The target is a luciferase-like domain-containing protein from unclassified Candidatus Rokubacteria, with this sequence: MHVHPFNSPKYLREYVQPAVNDGLRASGRKREDLTYVTSTFVVVGDTEQELAQNRQAVKQQIAFYASTRTYEPVLAAHGWQDLTPALHRKSIEGDWTGMANVITDEMVDTFAVTGTYETIGRKIQERYGGLLDRTSLYQPYQPGLDDPRLPRLIKEFNG

The starting design is a 69-residue minibinder: GESEARRLMFMVLPLVLERAEREMGDEVVLLLYAMASEERVVFKVYTKDLEAKTYTLSIKEMEEMLRQQ

Predicted complex (target, then binder):
């Protein structure tokens, strides 16, 4: 079972799980026959500058998904569905800064996990443990440099 | 242009992950993304065993990935 990265614990519990459970009953399958797999937006940084830069990039990413009719139900789970028309208009206009400015810090904390390289794995487990079986991480980066902190993050998250 | 490339970058993220898992024969656990230019984006993926692969994609290549869906 693959779930799009634009999700939240509330969306998973209230919309995804009931729909999947209905499908399981219709097919005669059990929950333990499924593996829930998604990707998770993360804002990772060991400094305020890194966090601020990555948070802004993630706001653009969230704003893009929130601007589409396909993902309006994710916003609706939180009562934010009224944002989609304005975000869609800004997306057509190419106004990425304006789109990001619509996304609040509460929304980032809802749809992404924020932490340091040392803490992010624990924060993901605390938020999604019991809801997801596997997740991969989506992170903005600077091309051309391998960050020496990534091997530790990968080991801690998956190990 | 840059706006179109950024839009496509966000649209193809799950497809790049799927392609990477198929090509590398292993589970991808981290996907890094960035704009490289107004017309190109870069994705770098890591498996749980720390194998890495980089994908640099043009607007045309991202559009083709979407059409293959």
């Amino acid at each position: 079972m693959h779930v799009h990265p634009f999700n939240s614990p509330k969306y998973l519990r209230e919309y995804v799980q009931p729909a999947v459970n209905d499908g399981l009953r219709a097919s005669g399958r059990k929950r333990e026959d499924l593996t829930y797999v998604t990707s998770t937006f993360v804002v990772v940084g060991d400094t305020e500058q890194e966090l601020a830069q990555n948070r802004q990039a993630v706001k653009q990413q969230i704003a893009f998904y929130a601007s589409t009719r396909t993902y309006e139900p994710v916003l609706a789970a939180h009562g934010w569905q009224d944002l989609t028309p304005a975000l869609h208009r800004k997306s057509i206009e190419g106004d990425w800064t304006g789109m990001a400015n619509v996304i609040t810090d509460e929304m980032v904390d809802t749809f992404a996990v924020t932490g340091t390289y040392e803490t992010i794995g624990r924060k993901i487990q605390e938020r999604y443990g019991g809801l997801l079986d596997r997740t991969s991480l989506y992170q903005p980066y600077q091309p051309g440099l391998d960050d020496p902190r990534l091997p530790r993050l990968i080991k801690e998250f998956n190990g | 242009g840059e706006s179109e490339a950024r839009r496509l970058m966000f649209m193809v993220l799950p497809l790049v992950l799927e392609r990477a898992e198929r090509e590398m024969g292993d589970e991808v656990v981290l996907l890094l993304y960035a704009m490289a230019s107004e017309e190109r984006v870069v994705f770098k993926v890591y498996t749980k065993d720390l194998e890495a692969k980089t994908y640099t994609l043009s607007i045309k290549e991202m559009e083709e990935m979407l059409r293959q869906q």

The site has two main parts. The binder's first helix lies against target Gln60, Gln61, Phe64, Tyr65 and Trp96. Its first strand pairs with the target backbone from Leu137 to Tyr141, while nearby side chains reach target Leu150 and Ile154. All structures and effects on binding here are computed predictions, not measurements. Each trial is compared with the baseline, the best design so far.

## Trial 1: P14H

Q: Binder Pro14, in the first helix, only grazes target Tyr138. Should P14H be considered a gain-of-binding mutation?

A: No, predicted binding is about the same, and the baseline stays. His14 makes a backbone hydrogen bond with target Tyr138, which apparently adds little.

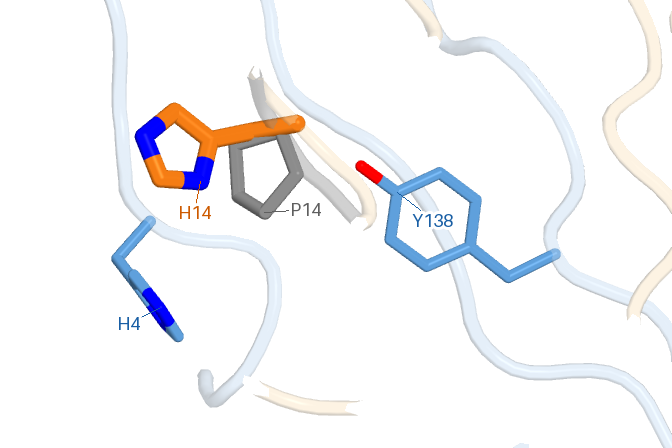
P14H near target His4 and Tyr138, with the old side chain gray, the new one orange and target residues blue. Throughout, dashed lines are the polar contacts of just the one model drawn; only those that persist from model to model count as bonds in the text.

## Trial 2: M11F and L31W

Q: Binder Met11, in the first helix, rests on target Phe64, and Leu31, in the paired strand, on target Tyr138. What is the expected effect of M11F with L31W?

A: They are expected to diminish binding greatly and are dropped. Trp31 keeps the strand's contacts, but Phe11 moves to target Thr68. Binder Arg6 and Phe10 both leave target Trp96, and Arg6 loses its hydrogen bond to Gln60. Added bulk may displace the helix, though neither mutation can be blamed alone.

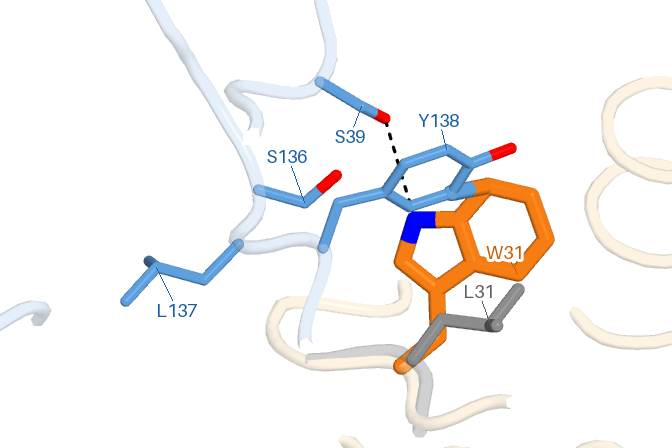
L31W with target Ser39, Ser136, Leu137 and Tyr138.

## Trial 3: L13S and L30R

Q: Binder Leu13, in the first helix, touches target Tyr138, while strand residue Leu30 lies against target Leu137 and Ile154. Are L13S and L30R together favourable or unfavourable?

A: Strongly unfavourable in the prediction, so both are discarded. Ser13 hydrogen-bonds to Tyr138, and Arg30 trades its partners for target Leu150. Binder Arg6 and Phe10 again leave Trp96. A charge may suit this hydrophobic patch poorly, but the two effects are not separated.

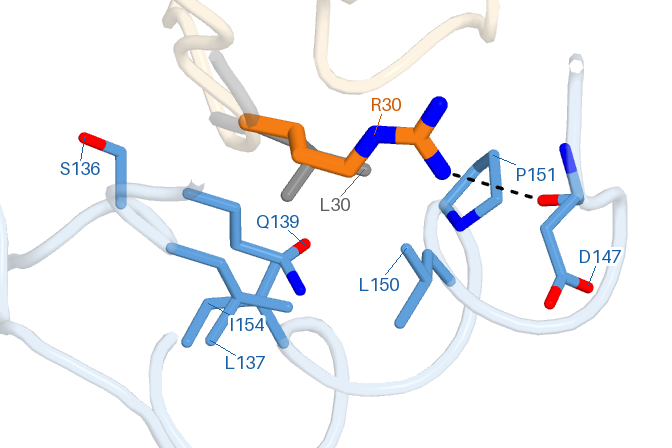
L30R among target residues including Leu137, Leu150 and Ile154.

## Trial 4: A34G

Q: Binder Ala34, in the first strand, sits against target Tyr141 and Pro143. Does A34G count as a gain of binding?

A: Yes, it is predicted to gain binding and becomes the baseline. Gly34 only skims those residues, and binder Leu17 loses its packing on target Tyr138. The contacts do not explain the gain; glycine's flexibility may let the strand settle better.

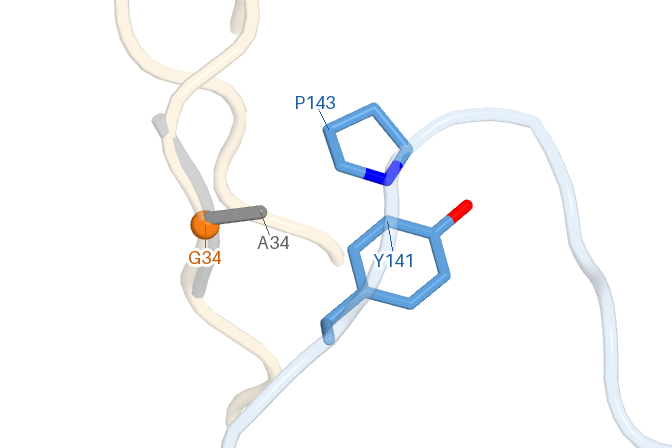
A34G beside target Tyr141 and Pro143.

## Trial 5: L32R

Q: Binder Leu32, in the paired strand, contacts target Gln139 and Tyr141. What should be expected of L32R?

A: It is expected to have essentially no effect, and the baseline stands. Arg32 keeps both partners, hydrogen-bonds to Gln139 and reaches target Leu150. Binder Lys44 comes off Tyr141, perhaps offsetting these additions.

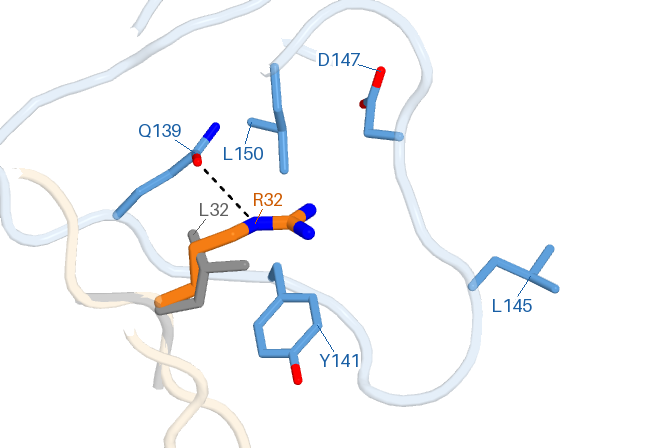
L32R with target Gln139, Tyr141, Leu145, Asp147 and Leu150.

## Trial 6: V28A

Q: Binder Val28, in the loop before the first strand, brushes target Ser136. Is V28A favourable or unfavourable?

A: Neither; it looks neutral in the model and is not kept. Ala28 makes only glancing contact with target Arg134 and Ser136, suggesting that valine's extra carbons contribute little.

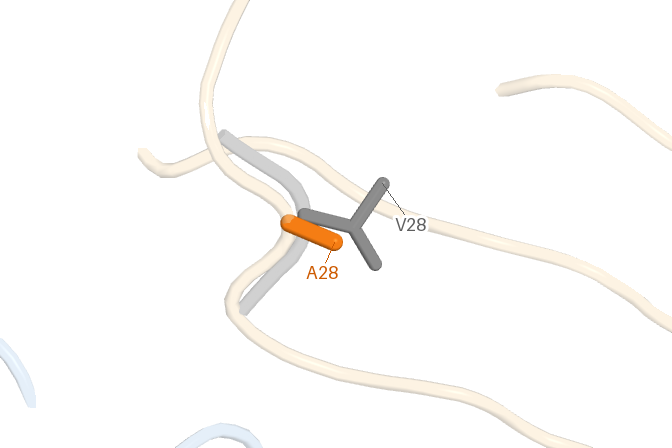
V28A, with no target residue close enough to be drawn.

## Trial 7: R6H

Q: Binder Arg6, in the first helix, hydrogen-bonds to target Gln60 and lies against Trp96. Is R6H a gain-of-binding mutation?

A: No, it is predicted to lose a great deal of binding, so arginine stays. His6 loses both interactions and scarcely reaches Gln60. Histidine probably lacks the length to cover the tryptophan ring.

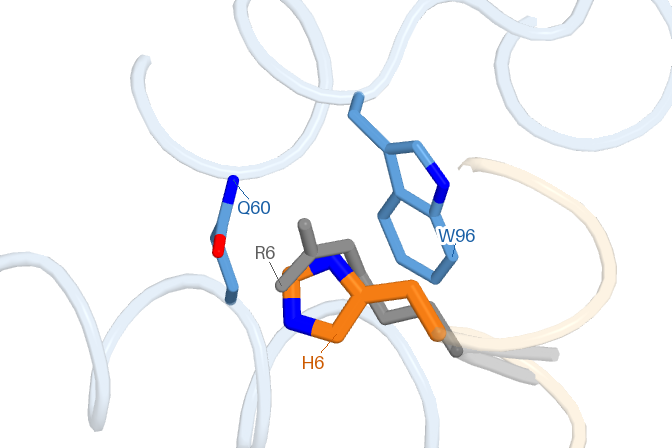
R6H beside target Gln60 and Trp96.

## Trial 8: S3D

Q: Binder Ser3, early in the first helix, hydrogen-bonds to target Trp96. In short, what is the expected effect of S3D?

A: No real effect is expected, and the baseline is unchanged. Asp3 keeps the bond, plausibly because either side chain can accept it. Binder Arg6 loses its bond to target Gln60, which suggests that its Trp96 contact matters more.

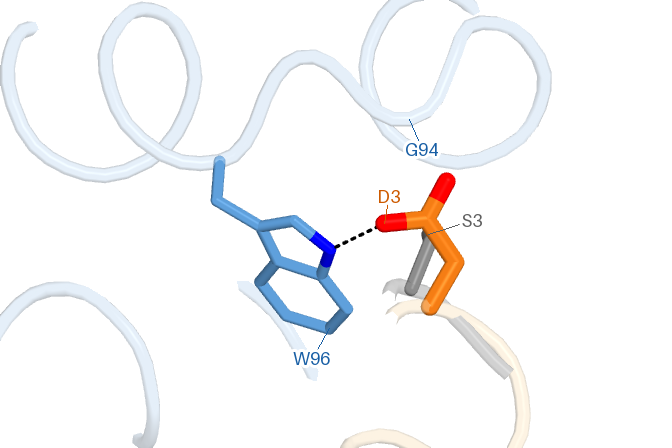
S3D near target Gly94 and Trp96.

## Trial 9: G34R

Q: Binder Gly34 lightly touches target Tyr141 and Pro143. Is G34R favourable or unfavourable?

A: Unfavourable, as modelled, so glycine remains. Arg34 skims target Tyr141, Gln142, Pro143 and Leu145 without a firm contact. Binder Val42 leaves Pro143, and binder Lys44 shifts from Tyr141 to Leu145. With glycine ahead of both alanine and arginine, this position seems best without a side chain.

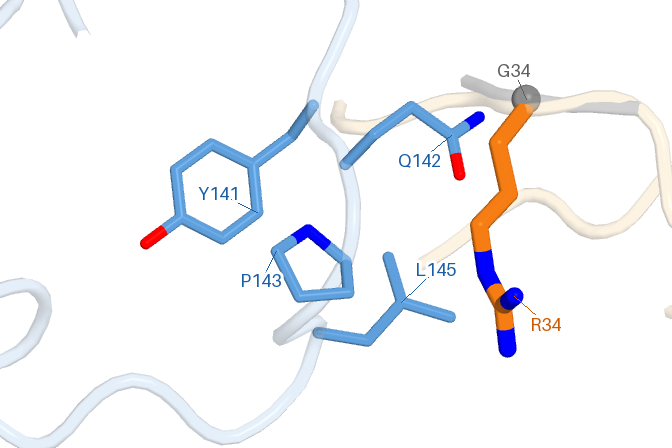
G34R with target Tyr141, Gln142, Pro143 and Leu145.

## Trial 10: F10I

Q: Binder Phe10, in the first helix, nestles among target Gln60, Gln61, Phe64, Tyr65 and Trp96. Should F10I be considered a gain of binding?

A: No, predicted binding falls sharply, and the mutation is dropped. Ile10 no longer reaches Gln60 or Trp96. Binder Arg6 also leaves Trp96, and binder Tyr33 loses its hydrogen bond to Gln61. A shorter, branched side chain probably cannot fill this aromatic pocket as a ring does.

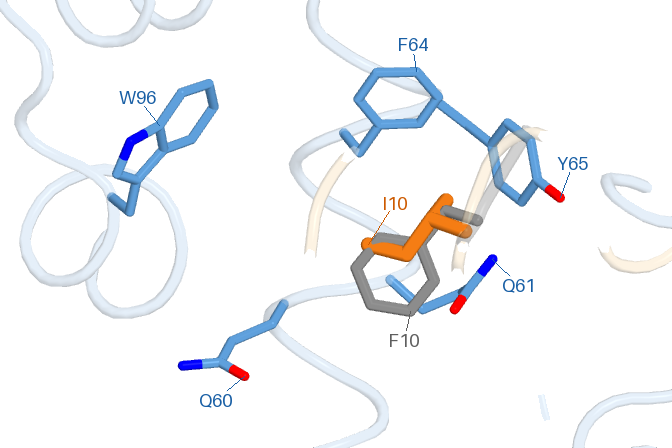
F10I among target Gln60, Gln61, Phe64, Tyr65 and Trp96.

## Trial 11: F10Y and L32R

Q: Binder Phe10 occupies that same pocket, and Leu32 touches target Gln139 and Tyr141. What is the expected effect of F10Y with L32R?

A: They are expected to enhance binding, and both enter the baseline. Tyr10 keeps the aromatic contacts and hydrogen-bonds to target Gln60, which binder Arg6 now only rests against. Arg32 hydrogen-bonds to Gln139 and contacts Tyr141 and Leu150. Since L32R alone looks neutral, the tyrosine hydroxyl is the likelier cause, although the two may cooperate.

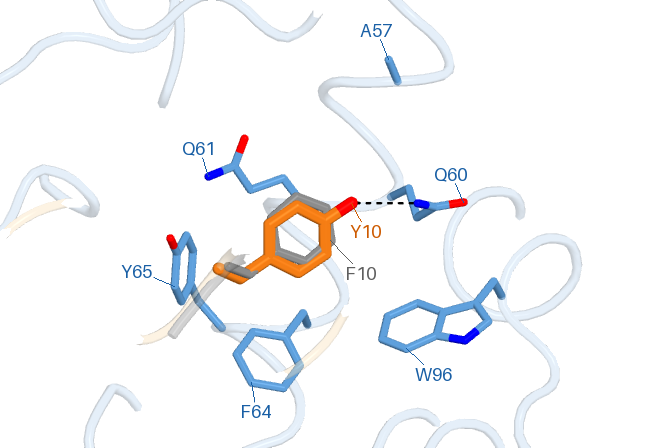
F10Y among target Ala57, Gln60, Gln61, Phe64, Tyr65 and Trp96.

## Trial 12: E61D

Q: Binder Glu61, in the second helix, has no lasting contact with the target. Is E61D favourable or unfavourable?

A: Neither; the prediction is neutral, and glutamate stays. Asp61 also finds no steady partner and carries the same charge, so the interface probably feels little difference.

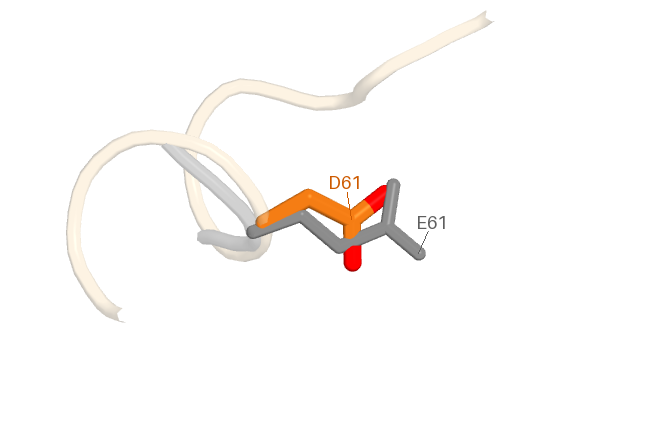
E61D, with no target residue near enough to show.

## Trial 13: R7N and E21D

Q: In the first helix, binder Arg7 lies against target Phe64 and Trp96, and Glu21 forms a salt bridge with target Arg134. Is R7N with E21D a gain-of-binding variant?

A: No, it is predicted to lose binding and is set aside. Asn7 retains only Phe64, and Asp21 loses the salt bridge. Binder Ser3 and Tyr10 lose their hydrogen bonds to Trp96 and Gln60 respectively, and Arg6 leaves Trp96. Both replacements may be too short, but their shares of the loss are unknown.

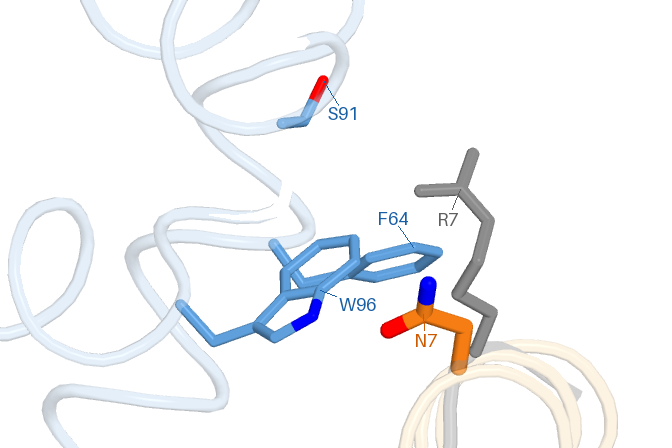
R7N with target Phe64, Ser91 and Trp96.

## Trial 14: V28L and T47S

Q: Binder loop residue Val28 grazes target Arg134 and Ser136, while Thr47, in the second strand, grazes target Ile154. What is expected of V28L with T47S?

A: They are expected to diminish binding, and neither is kept. Leu28 settles on Ser136, and Ser47 remains marginal. Some contacts form elsewhere, but binder Glu27, Tyr10 and Ser3 lose packing on target Arg134, Tyr65 and Trp96 respectively. These scattered changes offer no clear cause.

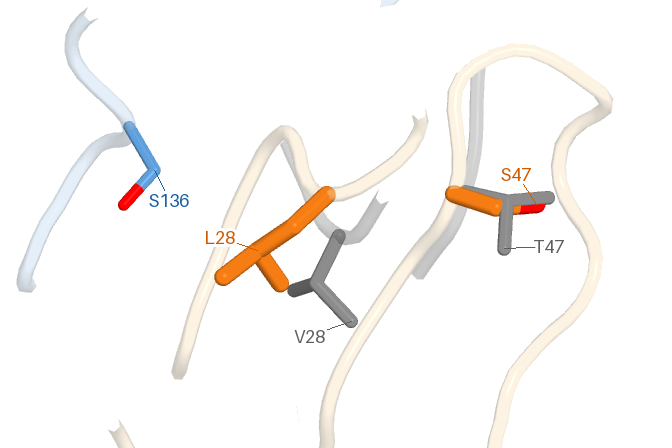
V28L and T47S with target Ser136.

## Trial 15: V29S

Q: Binder Val29, in the first strand, pairs its backbone with target Leu137 and touches Ile154. Is V29S favourable or unfavourable?

A: Neither; computed binding is about level, so valine stays. Ser29 preserves the pairing and exchanges the Ile154 contact for a hydrogen bond to target Asn158, apparently an even trade.

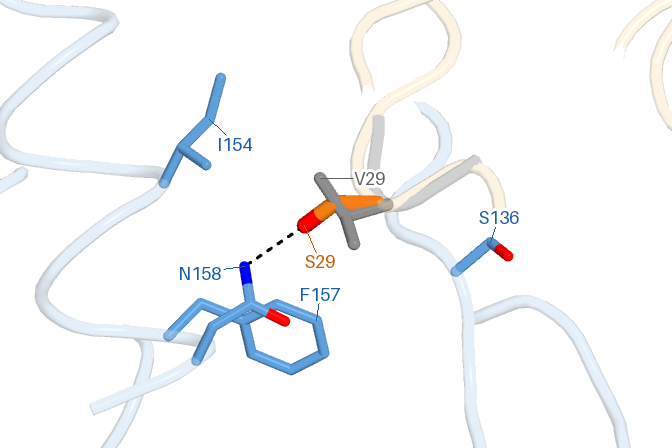
V29S near target Ser136, Ile154, Phe157 and Asn158.

## Trial 16: L17Q

Q: Binder Leu17, in the first helix, sits loosely by target Ser39, Ser136 and Tyr138. Should L17Q be considered a gain-of-binding mutation?

A: Yes, it gains predicted binding and joins the baseline. Gln17 hydrogen-bonds to all three residues. Its amide can both donate and accept bonds, which likely suits this hydroxyl-rich patch better than leucine's hydrocarbon.

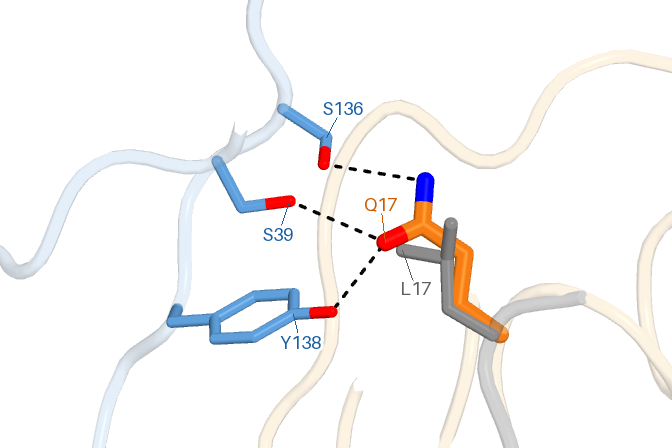
L17Q with target Ser39, Ser136 and Tyr138.

## Trial 17: L13T and P14Y

Q: In the first helix, binder Leu13 rests on target Tyr138, and Pro14 now on target Pro5. What is the expected effect of L13T with P14Y?

A: They are expected to diminish binding, so the baseline holds. Thr13 still touches Tyr138, while Tyr14 leaves Pro5 to contact and hydrogen-bond with target His2. Binder Leu50 loses target Lys155. Threonine's weaker helix preference or tyrosine's bulk could be responsible; neither is tested alone.

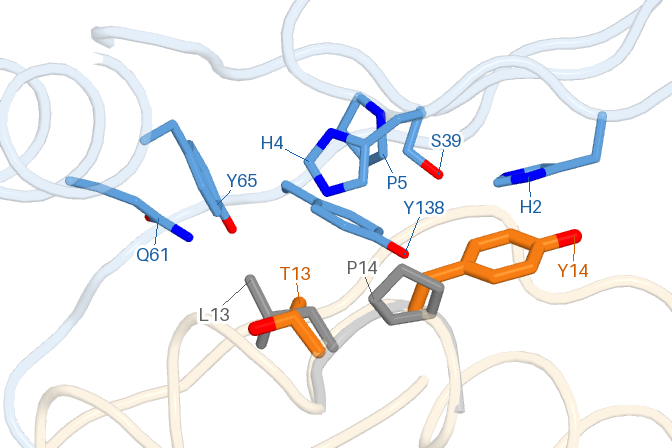
L13T and P14Y among target residues including His2, Pro5 and Tyr138.

## What the target wants

The best design carries A34G, F10Y, L32R and L17Q. It is predicted to bind far better than the start, with a confidently modelled interface.

Its sequence is: GESEARRLMYMVLPLVQERAEREMGDEVVLLRYGMASEERVVFKVYTKDLEAKTYTLSIKEMEEMLRQQ

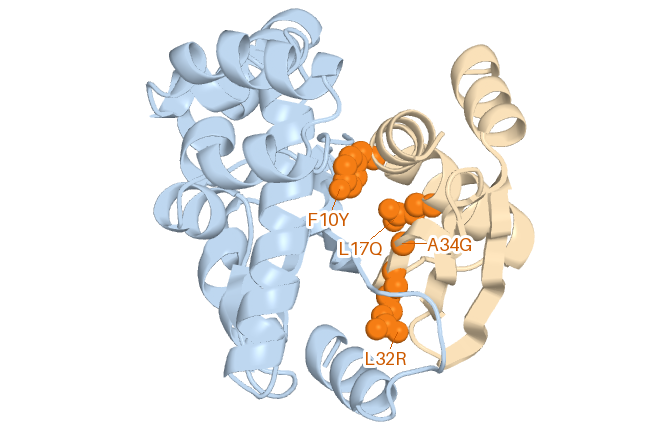
The whole final complex, with the target pale blue, the binder pale orange and side chains that differ from the start as orange spheres.

Along the binder's first helix, the predictions favour an aromatic ring at position 10, with tyrosine also able to bond to target Gln60. They favour long arginines at 6 and 7 against target Trp96: every trial that loses the contact between position 6 and Trp96 fares worse. At 17, they favour glutamine facing target Ser39, Ser136 and Tyr138.

Along the strand, the favoured design pairs the backbones of binder positions 29, 31 and 33 with the target. It keeps leucines at 30 and 31 for hydrophobic packing, tyrosine at 33 and glycine at 34. Position 32 accepts leucine or arginine, and positions 3, 29 and 61 tolerate the small or polar replacements tried.

The predictions argue against histidine at 6, isoleucine at 10 and a side chain at 34. With less certainty, because the mutations come in pairs, they also discourage extra bulk at 11 and 31, a charge at 30 and smaller polar residues at 13. A new hydrogen bond is not enough by itself, and seems to help most when the existing packing survives.